Client: This site poses a mixed chemical problem. A greasy patch built from F18, W25, I51, F73, Y82 and I85 lies beside charged residues, with R58 on one side and E66, D70 and E83 on others, so a binder has to bury hydrophobic surface without stranding charge. The target is a DUF4937 domain-containing protein from Brevibacillus, and the binder is a 74-residue helical minibinder.

The target sequence: MLIKWITCKVTENQKQSFSHAQAKWRSVEDIKGFLGQVGGWNQHQPLEACILTVWESREHYQSFMEKDHDPIFHQTGQSQTYEAISVQLFSKLTDSDDRQLLDGLESAQVLRVVCGSENNVLAKAGAETGGIVGQSLKDSQQYIAATLWNNDQLAPTGDAQAYTVALEQTWRVVKKGDHK

The starting binder, our first parent: SRRERIFEQLKNYVENIDEEMFEFFRKRAERRLERSGKRELKRRIKKASSPEEFIEELESFSAEELEILQIKIF

Computed backbone of the complex, before any changes:
């Protein structure tokens, strides 16, 4: 399972156009190996857009990027809507429980993300939630933990490196056929 | 400037992916440049065997040429 974590920095004038462009990604729901995509604004940095996408495998993700991505991206008009972008790719740890994340893809209101060293990420994931955990493809000492919440279920965090993302419902894309 | 923002986006991306994803990205960049009629730029990118060499080649690209590649990040 591949996890794609995107953060974008926008100007105040770009915020609406970024959101409109991001809302146009619905056709990804039909792509083989796509599991879900959620995103929104960082509650602690309101001009930082955050997007989490989950794929069954690196191979499915690469096939999407090769065959399907560019026509969709062009249709959104997204290229002019942000100033900076960070893209990080993680492979899910084999023993990480992904059920909490996958079940929340349909309706969750908040995404919590923590990135960091193994000790910081694994200890917090085990203590707070059974969230999905991934290891960076680039740096084997870097990890991500991601969890999805309703607003009334999320405890406050003092971790300055945590992302608390207020999810935009129009940016949500869920795998077609999983909602029956 | 617009050029420098796009250059920094591409540099940051290429520096933060593993070797397999870099090779994958470079091949997609080559095909995009060819489809855009930029065969000389494609040849230069094809010769870049590392992220560092790839970034060095991008330093001479115009804003419009870098935009051809920017799409491949998101």
């Amino acid at each position: 399972m591949l996890i794609k974590w995107i953060t974008c920095k926008v100007t105040e004038n770009q915020k609406q156009s970024f959101s409109h462009a991001q809302a146009k990604w619905r056709s990804v729901e039909d792509i083989k190996g796509f599991l879900g995509q959620v995103g929104g604004w960082n509650q602690h940095q309101p001009l930082e857009a955050c997007i989490l996408t989950v794929w069954e495998s690196r191979e499915h993700y690469q096939s999407f990027m090769e065959k399907d991505h560019d026509p969709i991206f062009h249709q959104t008009g997204q290229s002019q809507t942000y100033e900076a972008i960070s893209v990080q790719l993680f492979s899910k740890l084999t023993d990480s429980d992904d059920r909490q994340l996958l079940d929340g893809l349909e309706s969750a209101q908040v995404l919590r993300v923590v990135c960091g060293s193994e000790n910081n990420v694994l200890a917090k994931a085990g203590a707070e939630t059974g969230g999905i955990v991934g290891q960076s493809l680039k740096d084997s000492q870097q990890y991500i933990a991601a969890t999805l919440w309703n607003n009334d279920q999320l405890a406050p965090t003092g971790d300055a490196q945590a992302y608390t993302v207020a999810l935009e419902q129009t940016w949500r894309v869920v795998k077609k056929g999983d909602h029956k | 400037s617009r050029r420098e923002r796009i250059f920094e986006q591409l540099k940051n991306y290429v520096e933060n992916i593993d070797e397999e994803m870099f090779e994958f990205f470079r091949k997609r960049a080559e095909r995009r440049l060819e489809r855009s009629g930029k065969r000389e730029l494609k040849r230069r990118i094809k010769k870049a065997s590392s992220p560092e060499e790839f970034i060095e080649e991008l330093e001479s690209f115009s804003a419009e040429e870098l935009e051809i590649l920017q799409i491949k990040i998101f």

What does the parent put where?

Consultant: The binder's last residue, F74, sits in the greasy patch, and its backbone hydrogen-bonds to target K4. Helix 1 runs along the target strand holding E83, I85 and V87. Helix 2 covers R58, M65 and E66, and helix 5 lies near D70 and F73. All of this is modelled: the structures, and the effect of every substitution, are calculated from predicted interfaces, and no experiment has tested them.

Client: Take the mutant N12D, I17V, F74G. It touches helix 1, the loop after it and the C-terminus.

Consultant: This mutant is predicted to weaken binding, so the parent stays. N12's side chain hydrogen-bonds to the backbone of I85; D12 only grazes S86. V17, like I17, makes only light contacts. F74 packs against F18, W25, I51, F73, Y82 and I85, while G74 has no side chain to do so, and the binder shifts in its pose. Losing that aromatic bulk probably hurts, though the three changes are not separated.

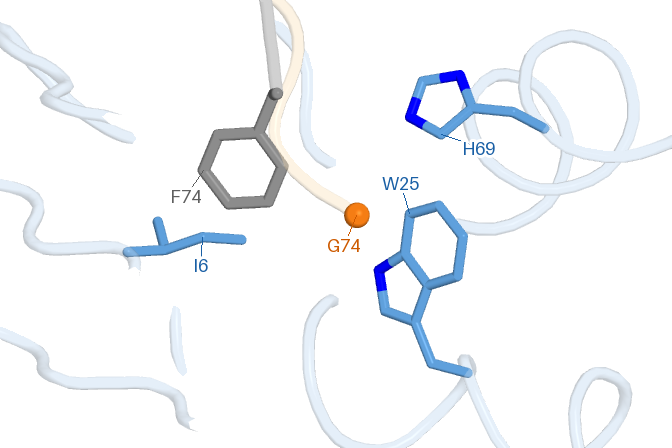
F74G with the old binder laid onto the new pose: old side chain gray, new one orange, target residues I6, W25 and H69 blue. In every panel, a dashed line is a polar contact in that particular model; the text counts only contacts that most of the models share.

Client: What about Y13R with I17V? Position 13 is on helix 1, facing the target strand.

Consultant: It scores far below the parent, which is retained. Y13 packs on V87, but the mutant's predicted pose is too uncertain for its new contacts to be read. A plausible reason is that arginine brings charge to a spot where the tyrosine ring meets a nonpolar valine. I17V comes along, so the blame isn't assigned.

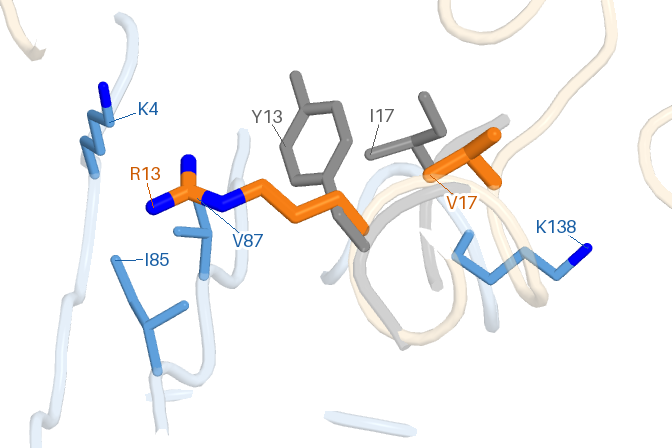
Y13R and I17V laid onto the earlier design's pose, with target residues K4, I85, V87 and K138.

Client: And Y13R combined with N16L and I17M, at the end of helix 1 and just beyond?

Consultant: The modelled interface deteriorates badly, and the parent is unchanged. Again no trustworthy pose emerges. In the parent, N16 has only slight contact with V87 and K138, and I17 with K138, so most of the contact at stake belongs to Y13. The charge of R13 beside V87 remains a reasonable suspect, but only a suspect.

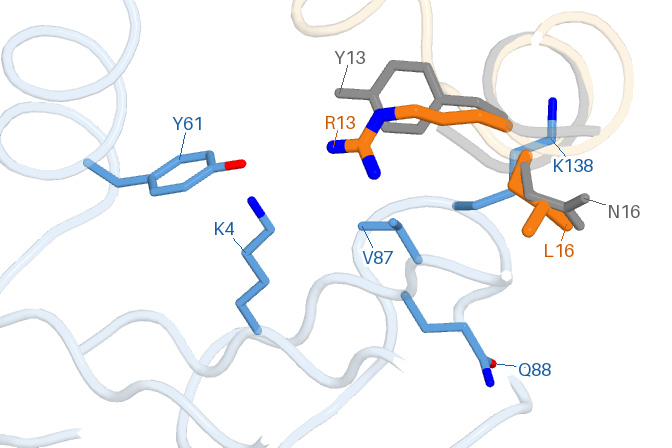
Y13R and N16L laid onto the earlier design's pose, with target residues K4, Y61, V87, Q88 and K138.

Client: Consider L10I, N16A, R31K: two substitutions on helix 1, one on helix 2.

Consultant: This mutant is predicted to strengthen binding, and all three substitutions carry forward into a new parent. The contacts don't say why. Residue 10 has no steady target contact before or after, A16 grazes V87 and K138 just as N16 does, and K31 keeps the salt bridge with E66, as expected when one positive side chain replaces another. The model even loses N12's hydrogen bond to I85 and K72's packing on D70.

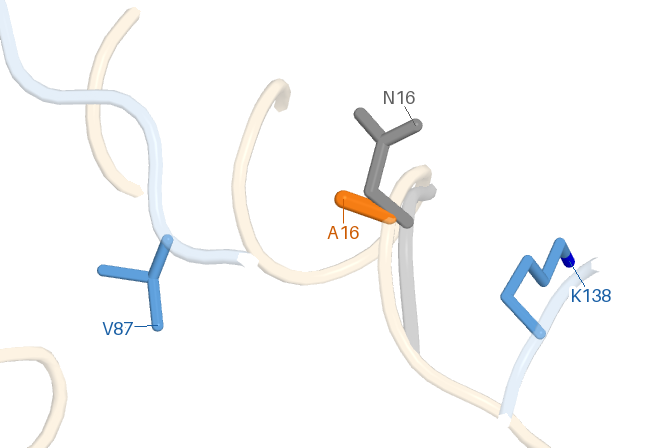
N16A, with target residues V87 and K138.

Client: Now Q9Y with K31Q, on helices 1 and 2.

Consultant: It falls far below the parent, which stays. Y9 looks good on paper: its side chain hydrogen-bonds to the backbone of Y82 and E83, and it packs on more of the strand than Q9 does. Q31, however, has no steady contact, where K31 pairs with E66. Losing that charge pair may contribute, but the mutant doesn't separate the two positions, and extra contacts at 9 clearly don't rescue it.

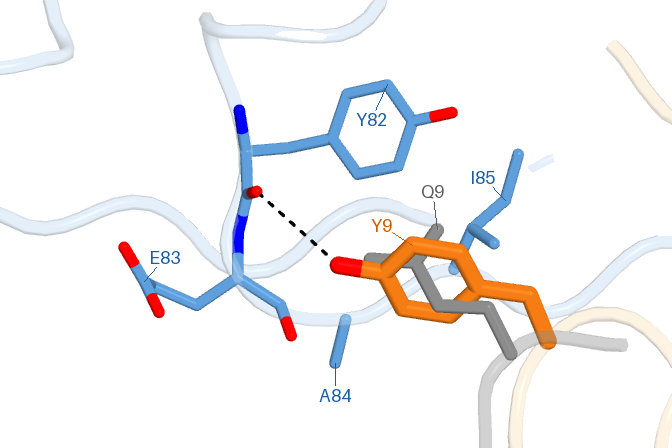
Q9Y, with target residues Y82, E83, A84 and I85.

Client: Q70H alone, on helix 5?

Consultant: The modelled interface is much worse, and here one substitution bears the whole result. The parent remains. Oddly, Q70 and H70 both touch S79 and Y82 only lightly. The one recorded loss is at the neighbouring C-terminus, where F74 no longer packs on I51. That is a thin explanation for so large a drop.

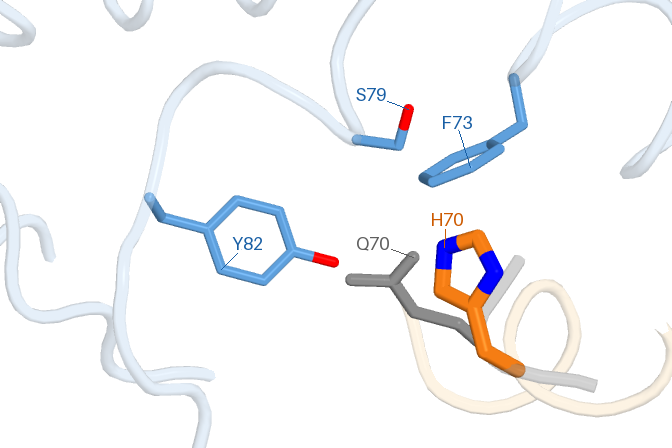
Q70H, with target residues F73, S79 and Y82.

Client: M21F with I73V, on helices 2 and 5?

Consultant: This one is predicted to weaken binding severely, so neither change is kept. F21 holds every contact of M21, with R58, Y61, Q62 and L89, and adds L2 and L137. V73 still packs on I85. But E20 loses its packing on R58, R28 on M65, and F74 on I51. The bulkier ring may crowd its surroundings, though I73V could share the responsibility.

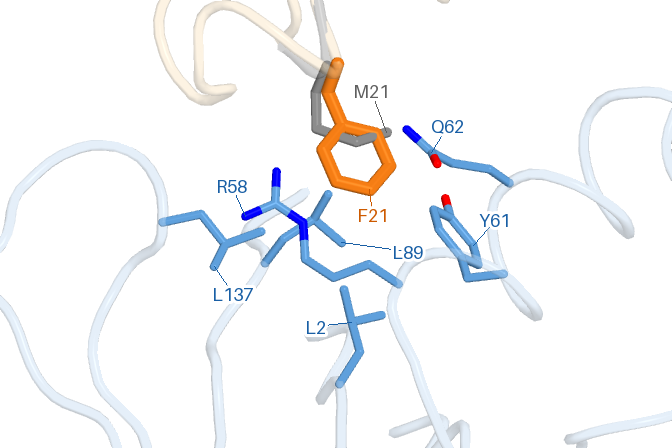
M21F, with target residues L2, R58, Y61, Q62, L89 and L137.

Client: Try R2K and Y13E, both on helix 1.

Consultant: The mutant scores far below the parent, which stands. No reliable pose is predicted. R2 has no steady target contact to lose, whereas Y13 packs on V87. Glutamate, like arginine in the earlier mutants, puts a charge next to that valine, so a dislike of charge here fits both signs. Still, position 13 has never been changed on its own.

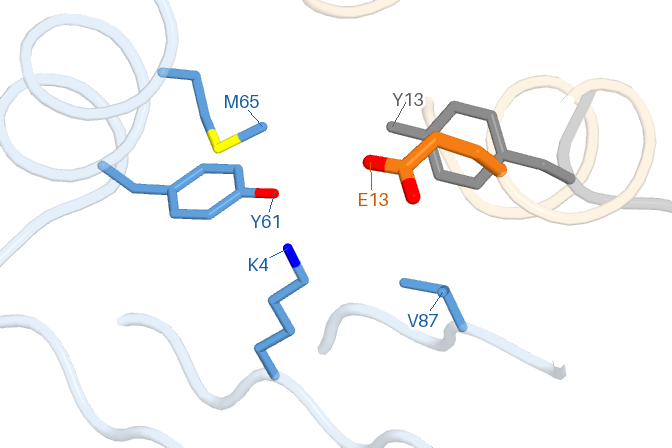
Y13E, with target residues K4, Y61, M65 and V87.

Client: And R5M, D18S, F74I: helix 1, the loop after it and the C-terminus?

Consultant: The modelled interface deteriorates greatly, and the parent is kept. The pose is again too uncertain to read. What the parent stands to lose is clear: R5's salt bridge with E83, D18's with R58, and F74's broad packing. Methionine and serine can't replace those charges, and isoleucine is not aromatic. Which loss matters most can't be told.

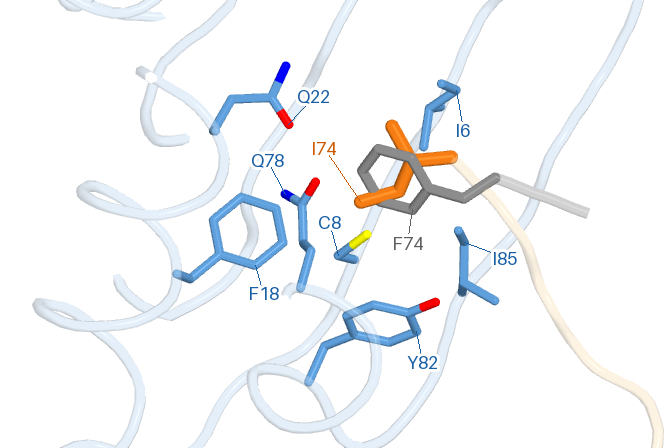
F74I, with target residues I6, C8, F18, Q22, Q78, Y82 and I85.

Client: I71V by itself, on helix 5?

Consultant: Predicted binding improves, and V71 joins the parent. The substitution acts alone, so the gain is its own. V71 packs on D70, F73 and H74 exactly as I71 does, so the slimmer side chain appears to be enough here. R28 also gains packing on E66, but the contacts only partly account for the improvement.

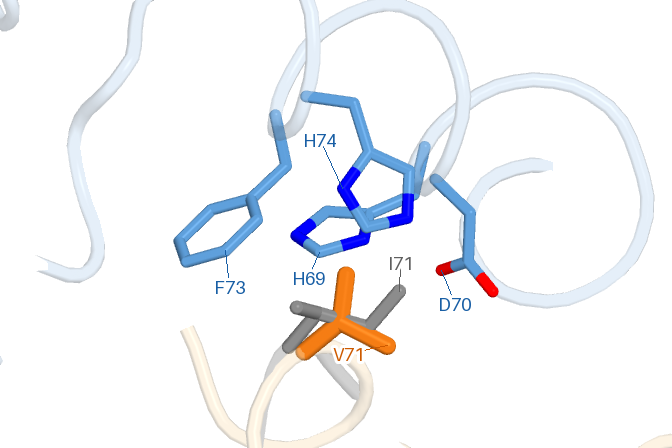
I71V, with target residues H69, D70, F73 and H74.

Client: Next, E15L, Q70H and V71P, on helices 1 and 5.

Consultant: It ranks far below the new parent, which holds. P71 keeps F73 but loses D70 and H74. H70 now packs on Y82, and L15 grazes K138 as E15 does. Proline fits poorly inside a helix, which is a likely part of the trouble, and Q70H is already unfavorable alone in an earlier parent.

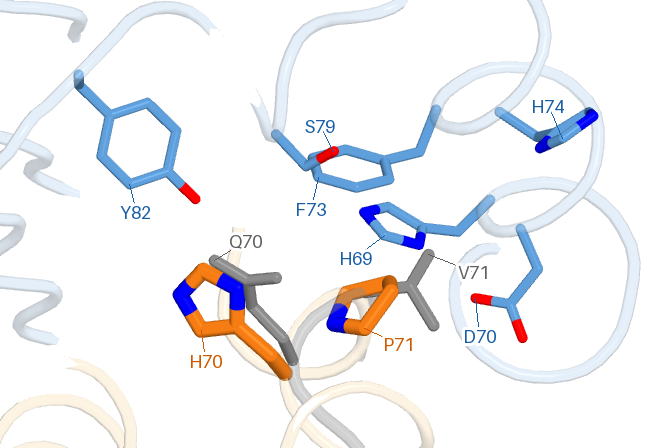
V71P and Q70H, with target residues H69, D70, F73, H74, S79 and Y82.

Client: Does Q70H with V71P, leaving E15 alone, behave differently?

Consultant: No, it too is predicted to bind far more weakly than the parent, which is retained. So E15L isn't needed for the collapse. P71 again keeps only F73, H70 again packs on Y82, and R5 loses its packing on E83. The helix-breaking tendency of proline remains a fair inference, shared with the histidine.

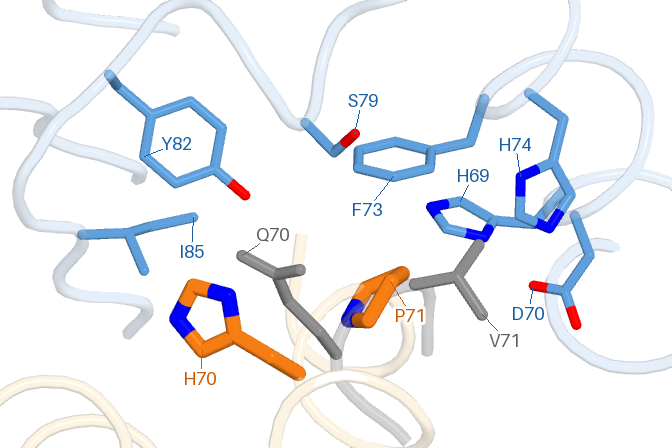
V71P and Q70H without E15L, with target residues H69, D70, F73, H74, S79, Y82 and I85.

Client: E4R with M21T, on helices 1 and 2?

Consultant: The modelled interface improves, and both substitutions enter the parent. T21 gives up packing on R58, Y61 and Q62, keeps L89, and hydrogen-bonds to R58. A small polar side chain plausibly suits a place beside an arginine. R4, like E4, has no steady contact. Elsewhere R5 gains a hydrogen bond to Q80, and Q70's side chain gains one to the backbone of S79. Credit can't be divided between the two.

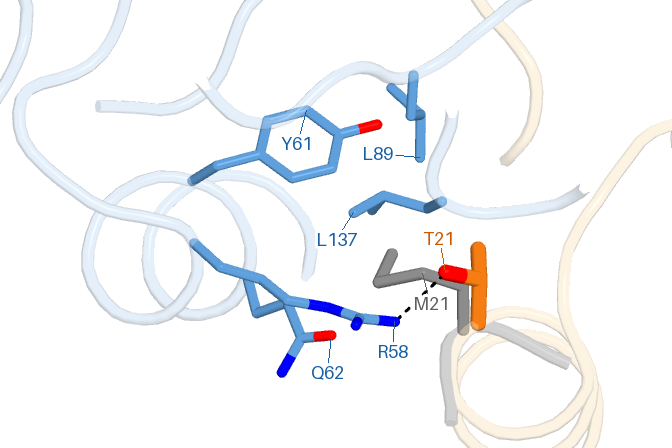
M21T, with target residues R58, Y61, Q62, L89 and L137.

Client: R28F and E67D, on helices 2 and 5?

Consultant: This mutant scores level with the parent, so neither substitution is adopted. F28 gives up packing on M65 and E66 for a light touch on D70, and D67, one carbon shorter, loses E67's hydrogen bond to Q80. Against that, K72 gains a hydrogen bond to the backbone of M65, and F74's backbone gains one to H69. Losses and gains may roughly cancel.

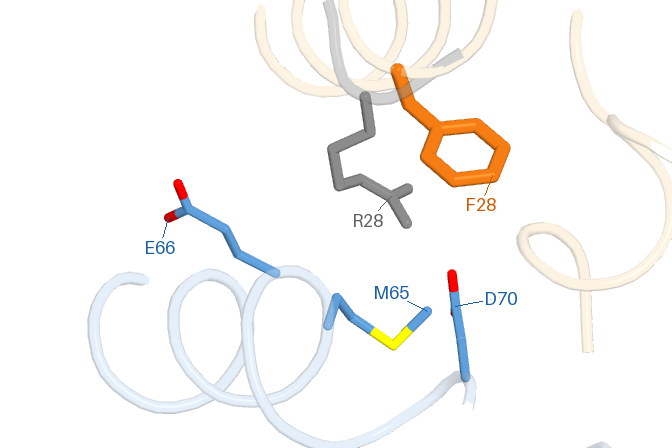
R28F, with target residues M65, E66 and D70.

Client: E15H, F24Y and K72Y, spread over helices 1, 2 and 5?

Consultant: Predicted binding weakens, and the parent stays. Y24 retains Q62 and E66 but loses M65. Y72 exchanges K72's salt bridge with D70 for a hydrogen bond and packing. H15 only grazes K138, as before. Giving up a charge pair with D70 may cost something, but the three changes come together.

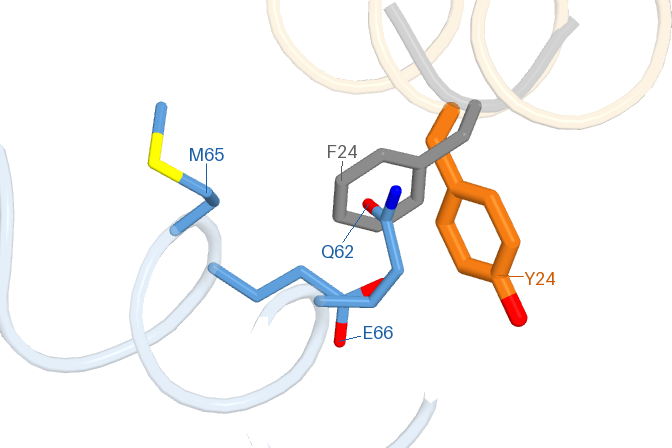
F24Y, with target residues Q62, M65 and E66.

Client: F24V with F74W, on helix 2 and at the C-terminus?

Consultant: It scores far below the parent, which is unchanged. V24 barely reaches Q62 and E66 and loses M65, as expected from a much smaller side chain. W74 keeps the backbone hydrogen bond to K4 and adds packing on C8 and I51, yet that doesn't offset the damage. R5 also loses Q80. Whether tryptophan itself does harm stays open.

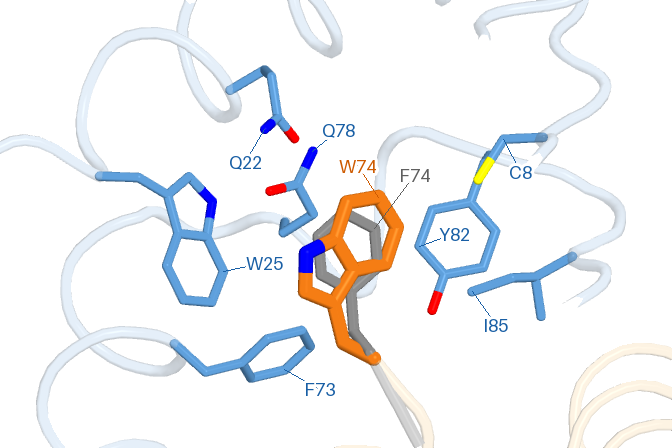
F74W, with target residues C8, Q22, W25, F73, Q78, Y82 and I85.

Client: Which design stands best overall?

Consultant: The parent carrying E4R, L10I, N16A, M21T, R31K and I71V. It is predicted to bind far better than the starting design, with a confident modelled interface.

The final binder: SRRRRIFEQIKNYVEAIDEETFEFFRKRAEKRLERSGKRELKRRIKKASSPEEFIEELESFSAEELEILQVKIF

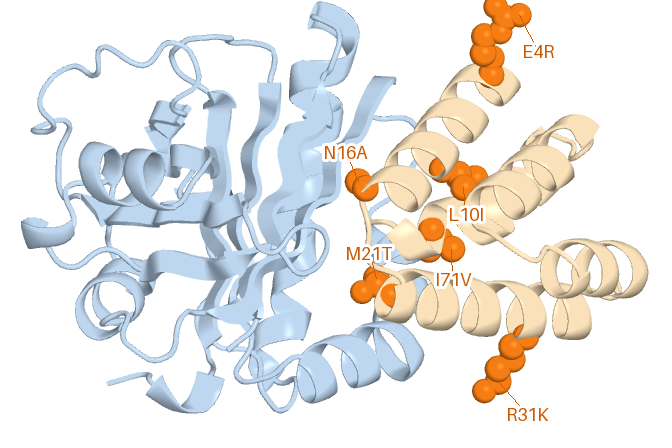
The whole final complex, target pale blue and binder pale orange, with the side chains that differ from the start as orange spheres.

Client: So what does this target want from a binder?

Consultant: The predictions favor an aromatic anchor at the C-terminus: F74 fills the greasy patch, and the mutants with glycine, isoleucine or tryptophan there all score lower, always alongside other changes. They favor F24 over tyrosine or valine against M65, and an uncharged Y13 against V87, with the same caution about companions.

Around that core, charges should match. R5 faces E83, D18 and E20 face R58, and K72 faces D70. A positive residue at 31 can pair with E66. At 21, small, polar threonine appears in an improved mutant and bulky phenylalanine in a poor one, though neither is tested alone.

On helix 5, the clearest lessons are to keep Q70, since histidine alone is strongly unfavorable, and to prefer valine to isoleucine at 71. Proline at 71 is best avoided, though it is only seen beside H70. Position 28 looks more tolerant. Above all, added contacts are no guarantee: Y9, F21 and W74 all gain some, in mutants predicted to bind much more weakly.